# Designing a minibinder against a DUF192 domain-containing protein

A binder for this site has to cover aromatic and aliphatic side chains while accommodating the charges and backbone polar groups among them. The target, a DUF192 domain-containing protein from Bacillota, presents this mixed surface on a short helix and neighbouring loops.

Target sequence: MKAFINNSEVIISVKRADTFKTRLVGLLDRKSIEPDEGLLLLRCTSIHCFFMKFTIDVVYLSREMEVLYIETVKPWKIGKMVKNCVHVLELQEGAAKKISVGDIIVFNE

Starting binder, a helical design of 88 residues: DREERILEALREDGMPEEDLREAAEVMREYGPARFAVRVIMQILMGRAESPEEVEQYAEGIRENRDEFERAAEENDVEALERLLERVQ

Modelled complex:
Amino acid sequence: MKAFINNSEVIISVKRADTFKTRLVGLLDRKSIEPDEGLLLLRCTSIHCFFMKFTIDVVYLSREMEVLYIETVKPWKIGKMVKNCVHVLELQEGAAKKISVGDIIVFNE
Amino acid sequence: DREERILEALREDGMPEEDLREAAEVMREYGPARFAVRVIMQILMGRAESPEEVEQYAEGIRENRDEFERAAEENDVEALERLLERVQ
Repeated sequence: MKAFINNSEVIISVKRADTFKTRLVGLLDRKSIEPDEGLLLLRCTSIHCFFMKFTIDVVYLSREMEVLYIETVKPWKIGKMVKNCVHVLELQEGAAKKISVGDIIVFNE
Repeated sequence: DREERILEALREDGMPEEDLREAAEVMREYGPARFAVRVIMQILMGRAESPEEVEQYAEGIRENRDEFERAAEENDVEALERLLERVQ
């Protein structure tokens, strides 16, 4: 998938995590994530980075894919409890700087 | 069997059978200790009654990071169980 804001492509390669296994594993088995990669955790309201190997940017999304909150989470830290969060997009540290609270993200092939 | 104990604990905590089947697959791929830590931490944080309790659990896990990493690397479920009791 690709991620768009206002018809502008912001992330080129987004993988979907929409099963219990894929949501639980997340990026755990990775050493890094590329600037053009993302992991979209569907039906996921919170995250933690225990056992993670690298820092990530975390984008919290409403049911309508509106950006509610953005933060950077280091290994062995937990993400914020964000009201109305339904999905989470995980990105390389720094990749979310082109994304703002209130943006609506469109994911398509 | 370590895998069976972990799955039964998750079942007792209300995990659906569909998810238990996926849990068994993940345990086979990553090892029971690493899997158990990830799932139990998620469960503990979901049971927290306040933001302060979430931070308390997270801090306890961080304070024991090296021991958690060692238990997962060595696939030592018994060490993991002791560590989780210490955090709670």

All structures and outcomes here are computer predictions, not measurements. Each trial makes substitutions in the binder and is compared with the current lead, the best design up to that point.

## Trial 1: E29W/Y30H/V37A

In helix 2, binder E29 forms a salt bridge with target K21, while Y30 touches target V25 and hydrogen-bonds to D29. Binder V37, in helix 3, meets target F51.

The combination is expected to reduce affinity sharply. The binder can no longer be placed reliably. Losing a charge pair and trimming nonpolar surface could both contribute.

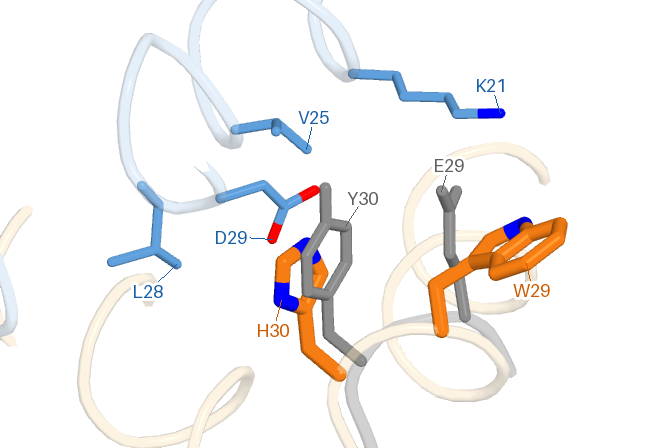
Y30H and E29W near target K21, V25, L28 and D29, with old side chains in gray, new ones in orange and target residues in blue. Only one of the repeated predictions is pictured each time, with dashes for its possible hydrogen bonds; the text follows the consensus of the predictions, so the two can differ.

## Trial 2: R62Q

Binder R62, in helix 4, lies against target W76 and K77, close to the lysine's like charge.

Lower affinity is expected, and the binding mode becomes uncertain. Removing the apparent repulsion is not enough to help, for reasons the contacts leave open.

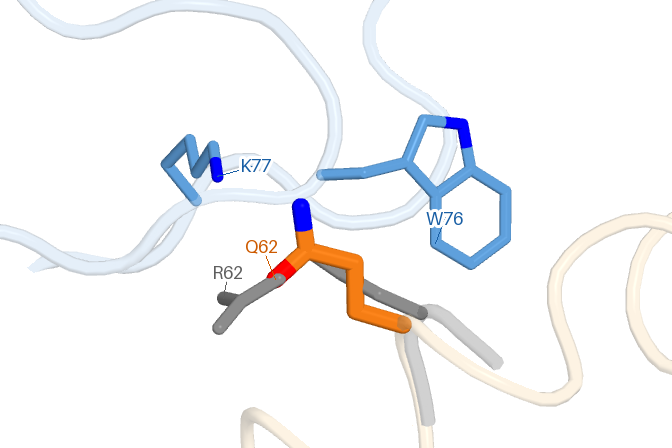
R62Q beside target W76 and K77.

## Trial 3: E69L

Binder E69, in helix 4, rests against the rings of target F51 and W76.

Leucine is expected to reduce affinity, and no dependable bound arrangement emerges. Although the neighbours are aromatic, the position may favor a side chain with a polar tip.

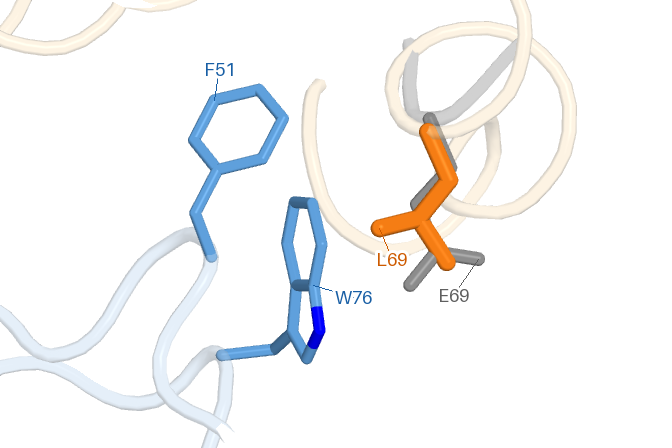
E69L beside target F51 and W76.

## Trial 4: V39L/Y57I/R62A

Binder V39, in helix 3, touches target L24. Y57 has no persistent partner on the target, and R62 adjoins target W76 and K77.

Together these substitutions are expected to enhance affinity, and the variant becomes the current lead. L39 reaches target F20, I57 stays out of the interface, and A62 only grazes target F50 and W76. Binder V26, Y30 and R34 gain contacts with target V25, L28 and F51, respectively. Closer nonpolar packing may be responsible, but no single substitution can be credited.

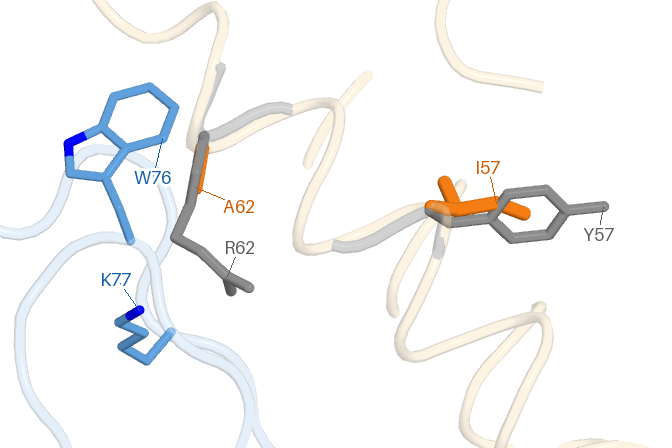
R62A and Y57I, with target W76 and K77.

## Trial 5: R38A/M41L/M45G

All three positions lie in binder helix 3. R38 hydrogen-bonds to the backbone of target L24 and F50, touches L28 and H48, and bonds to H48 through its own backbone. M41 covers target H48 and F50, and M45 spans target S46, I47, H48 and I78.

Expected affinity falls steeply, and the model finds no convincing placement. Stripping away the arginine's hydrogen bonds and much of the methionine packing probably undermines the centre of the interface.

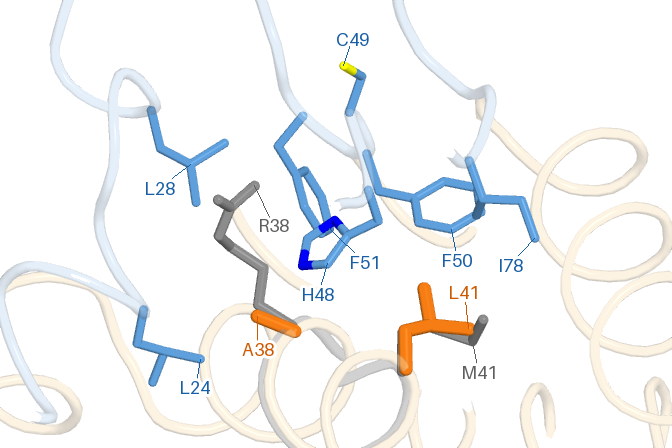
R38A and M41L among target L24, L28, H48, C49, F50, F51 and I78.

## Trial 6: I61M

Binder I61, in helix 4, sits against target F50 and W76.

The substitution is expected to reduce affinity. Methionine reaches the same rings, but contacts shift elsewhere: binder V26 and F35 gain partners, while A23, E25 and Y30 lose their packing with target F20, K21 and L28, respectively. The compact, branched isoleucine may seat the binder better than a longer, flexible chain.

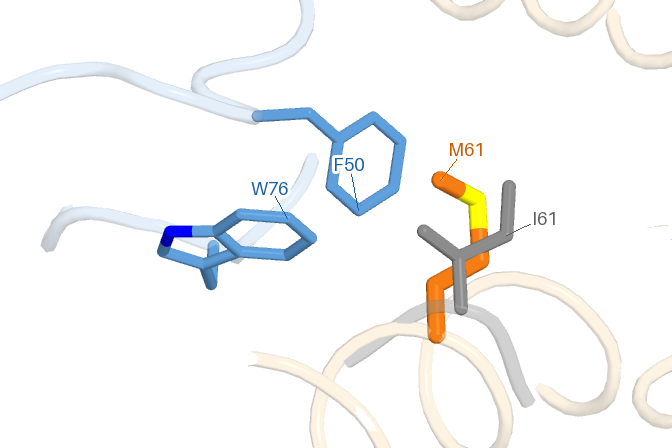
I61M against target F50 and W76.

## Trial 7: I43Q

Binder I43, in helix 3, makes no lasting contact with the target.

Glutamine is expected to enhance affinity and is carried forward. It also stays clear of the target, but binder E69 gains a hydrogen bond to target W76. The effect is presumably indirect, perhaps through the positioning of the binder's helices.

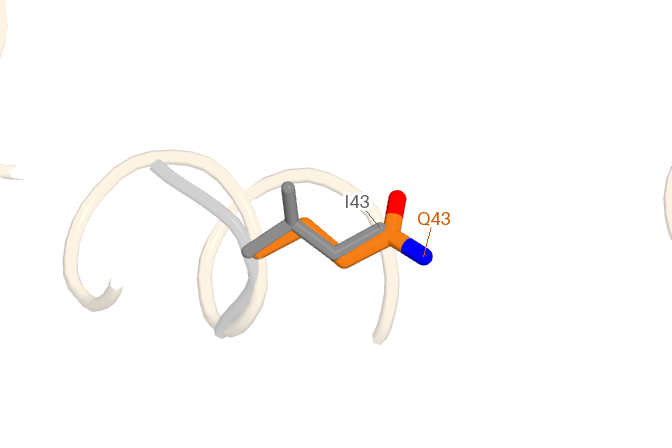
I43Q, with no target residue close enough to be drawn.

## Trial 8: D19N

Binder D19, in helix 2, lies against target F20.

Expected affinity is essentially unchanged, so the current lead stands. Asparagine keeps the F20 contact, suggesting that the charge is dispensable. The bond between binder E69 and target W76 disappears without evident cost.

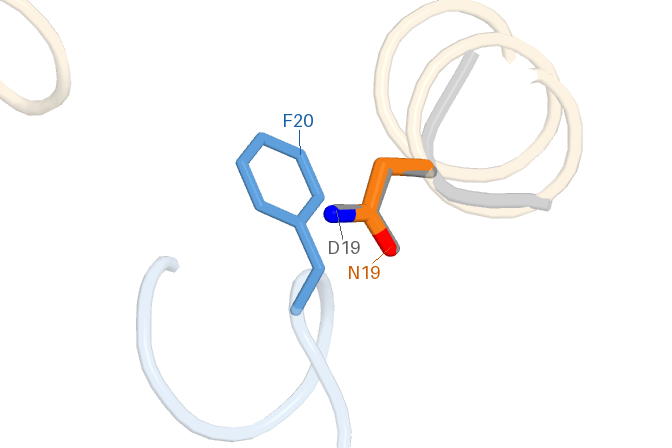
D19N beside target F20.

## Trial 9: I40L

Binder I40, in helix 3, does not consistently touch the target.

Higher affinity is expected, and this variant takes over as the current lead. L40 remains outside the interface, yet binder V26 now meets target L24, R34 meets target L28, and R38 adds a hydrogen bond to the backbone of target V25. The bond from binder E69 to target W76 is lost. Moving the side chain's branch point may let helix 3 settle more closely against the target.

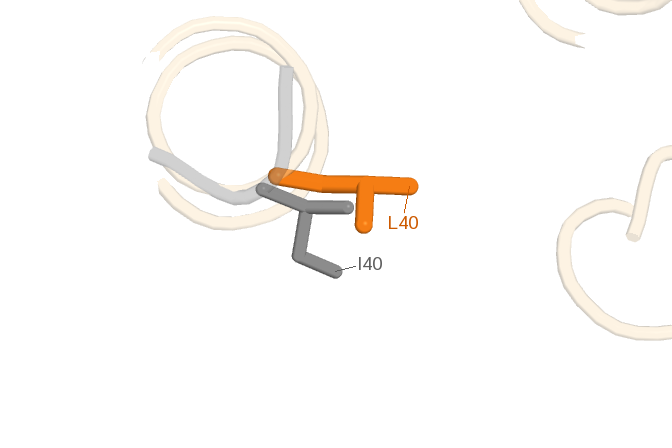
I40L, with no target residue near enough to show.

## Trial 10: M15R/A33E/R34K

Binder M15, in a loop, touches target F20. In helix 3, A33 brushes target F51, and R34 lies across target L28 and F51.

This set is expected to reduce affinity greatly. R15 still meets F20, but E33 has no regular partner and K34 only skims target D29. Contacts from binder A23, E25 and V26 to the target helix are lost, despite gains elsewhere. Lysine keeps the charge but not the packing of arginine, which may be part of the cause.

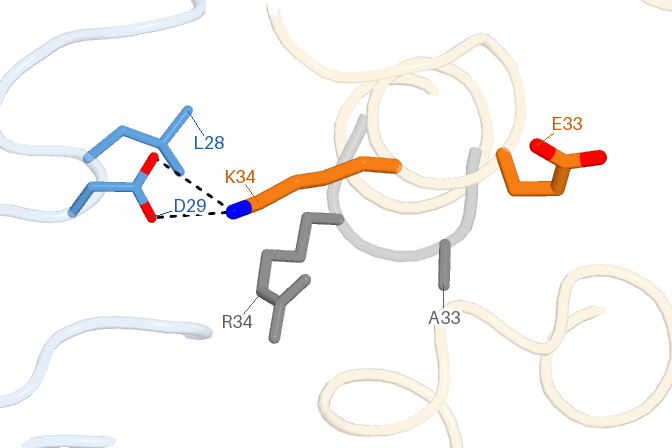
R34K and A33E near target L28 and D29, with the old binder laid onto the new pose.

## Trial 11: E22D/R34G/R38P

Binder E22, in helix 2, touches target F20 and K21 and hydrogen-bonds to their backbone. R34 covers target L28 and F51, while R38 bonds to the backbone of target L24, V25 and F50.

A large loss of affinity is expected. D22 preserves the glutamate's interactions, but G34 loses touch with the target. P38 meets target L28, H48 and F51 without any of the arginine's hydrogen bonds. Those losses are likely contributors, and glycine and proline may also destabilize helix 3.

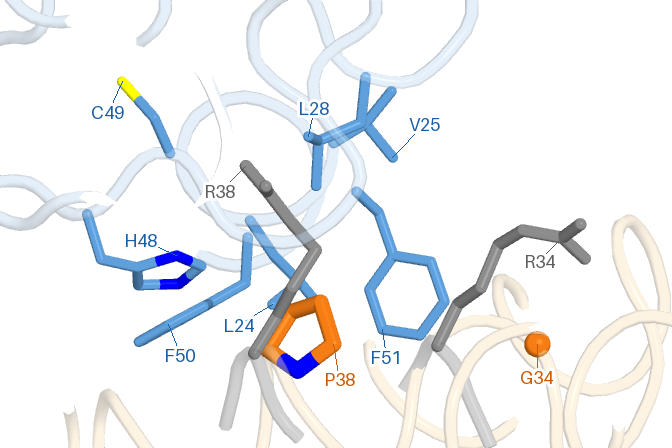
R38P and R34G near target L24, V25, L28, H48, C49, F50 and F51.

## Trial 12: E25P/A48D/A72G

Binder E25, in helix 2, forms a salt bridge with target K21. A48 lies in a loop off the interface, and A72, in helix 4, touches target F51.

The variant is expected to bind far more weakly. None of the new residues holds a target contact, and binder V26, F35 and R38 each lose an interaction with the target helix. Proline may distort helix 2, while glycine removes the methyl group that met F51.

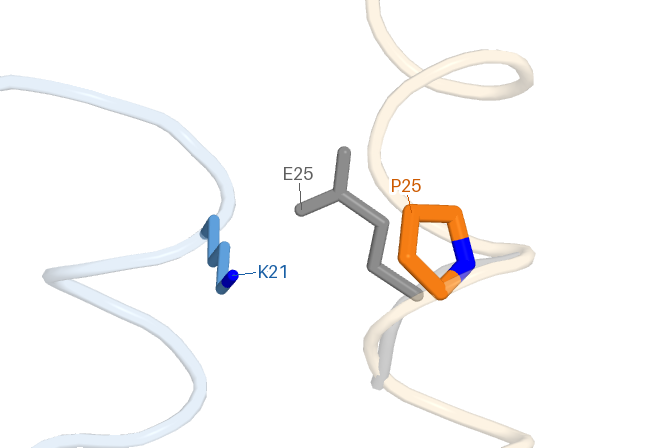
E25P near target K21.

## Trial 13: V26Y/Q42E/M45F

Binder V26 fits against target K21, L24 and V25. Q42 lightly touches target F20, R23, L24 and H48, and M45 contacts target S46, I47, H48, I78 and M81.

These substitutions are expected to reduce affinity substantially. Y26 loses K21, E42 only brushes L24, and F45 keeps the methionine's partners. Binder R38 loses hydrogen bonds to target V25 and H48, and L39 leaves target F20. The bulkier rings may push the surfaces apart, though the added charge could also matter.

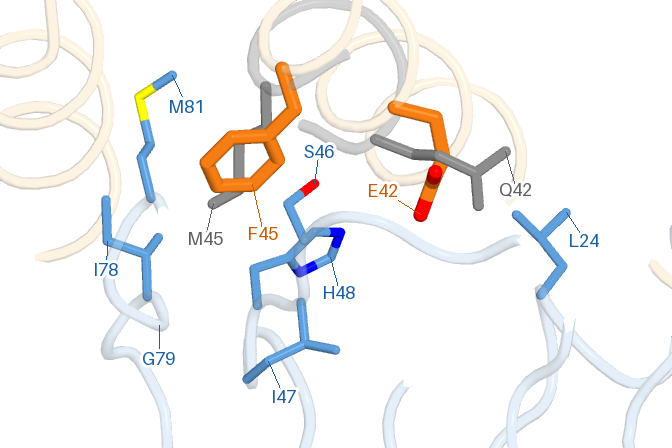
M45F and Q42E near target L24, S46, I47, H48, I78, G79 and M81.

## Trial 14: E25Q

Binder E25 lies alongside target K21 and pairs with its charge.

No appreciable change in affinity is expected, and the substitution is not kept. Glutamine retains the packing and replaces the salt bridge with a hydrogen bond, so a neutral polar partner appears sufficient.

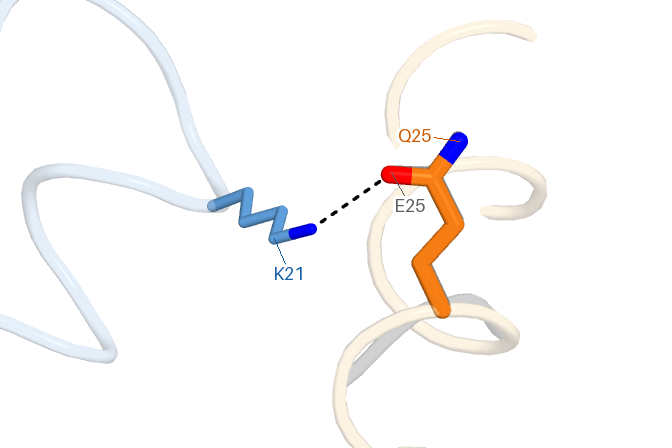
E25Q beside target K21.

## Trial 15: R34L

Binder R34 extends across target L28 and F51.

Leucine alone is expected to reduce affinity markedly. It keeps F51 but loses L28. Binder Y30 and V37 also lose contact with target D29 and F50, respectively, and R38 loses its bond to target V25. Arginine's reach and flat end group probably brace this region in a way that nonpolar character alone cannot.

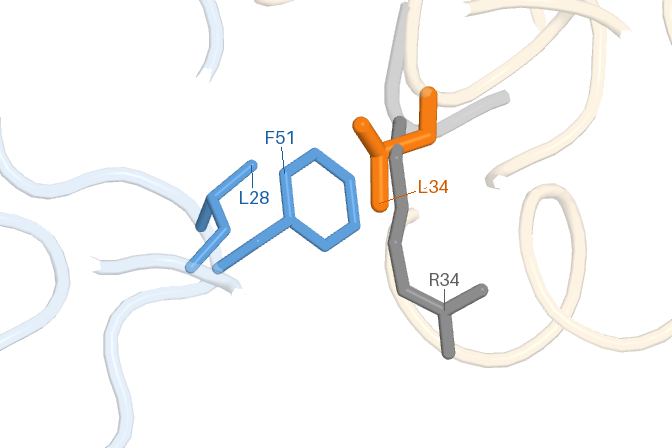
R34L near target L28 and F51.

## Trial 16: D19T/E22P/A58G

Binder D19 touches target F20, and E22 hydrogen-bonds to the backbone of target F20 and K21. A58, in helix 4, nestles against target F50 and I78.

Much lower affinity is expected, with no trustworthy bound structure. Proline cannot reproduce the glutamate's hydrogen bonds, and both proline and glycine may weaken their helices, but the individual effects are unresolved.

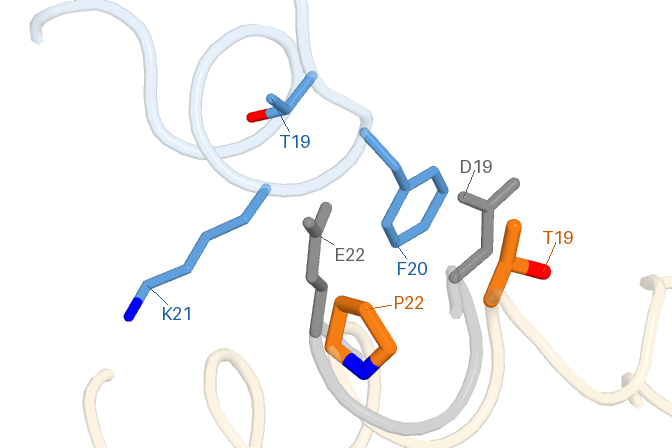
E22P and D19T near target T19, F20 and K21.

## What the target wants from a binder

The best design comes from trial 9 and carries V39L/I40L/I43Q/Y57I/R62A. It has a confidently modelled interface and far higher expected affinity than the start.

Final sequence: DREERILEALREDGMPEEDLREAAEVMREYGPARFAVRLLMQQLMGRAESPEEVEQIAEGIAENRDEFERAAEENDVEALERLLERVQ

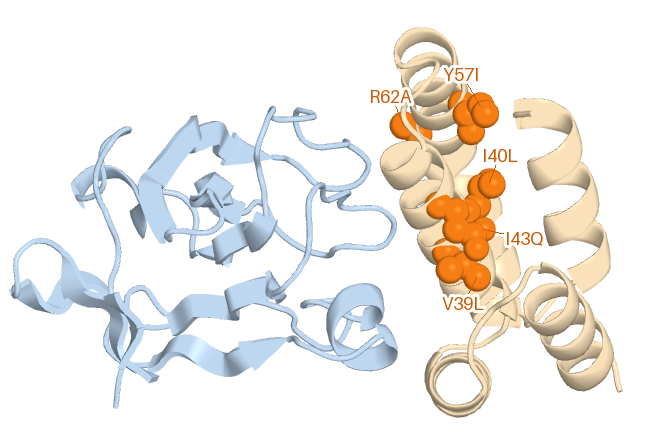
The final complex, with the target pale blue, the binder pale orange and side chains that differ from the start as orange spheres.

The predictions favor a binder centred on helix 3, with R34 spanning target L28 and F51, R38 bonding to the target backbone, and M41 and M45 flanking target H48. Binder F35 and L39 cover target F20. In helix 2, they favor compact V26 against the target helix and polar partners for target K21 at binder positions 22, 25 and 29. In helix 4, branched I61 and polar E69 suit the target's aromatic loops, alongside small A58 and A72.

Single substitutions support R34, I61 and E69 most directly, whereas the evidence for R38, M41 and M45 comes from contacts and combined changes. Binder positions 19 and 25 each tolerate a neutral amide, and L40 and Q43 improve predicted binding without touching the target.

The predictions argue against leucine at binder positions 34 and 69, methionine at 61 and glutamine at 62. Proline or glycine in the contacting helices, and aromatic rings at 26 and 45, also look unfavorable, although these appear only in combinations.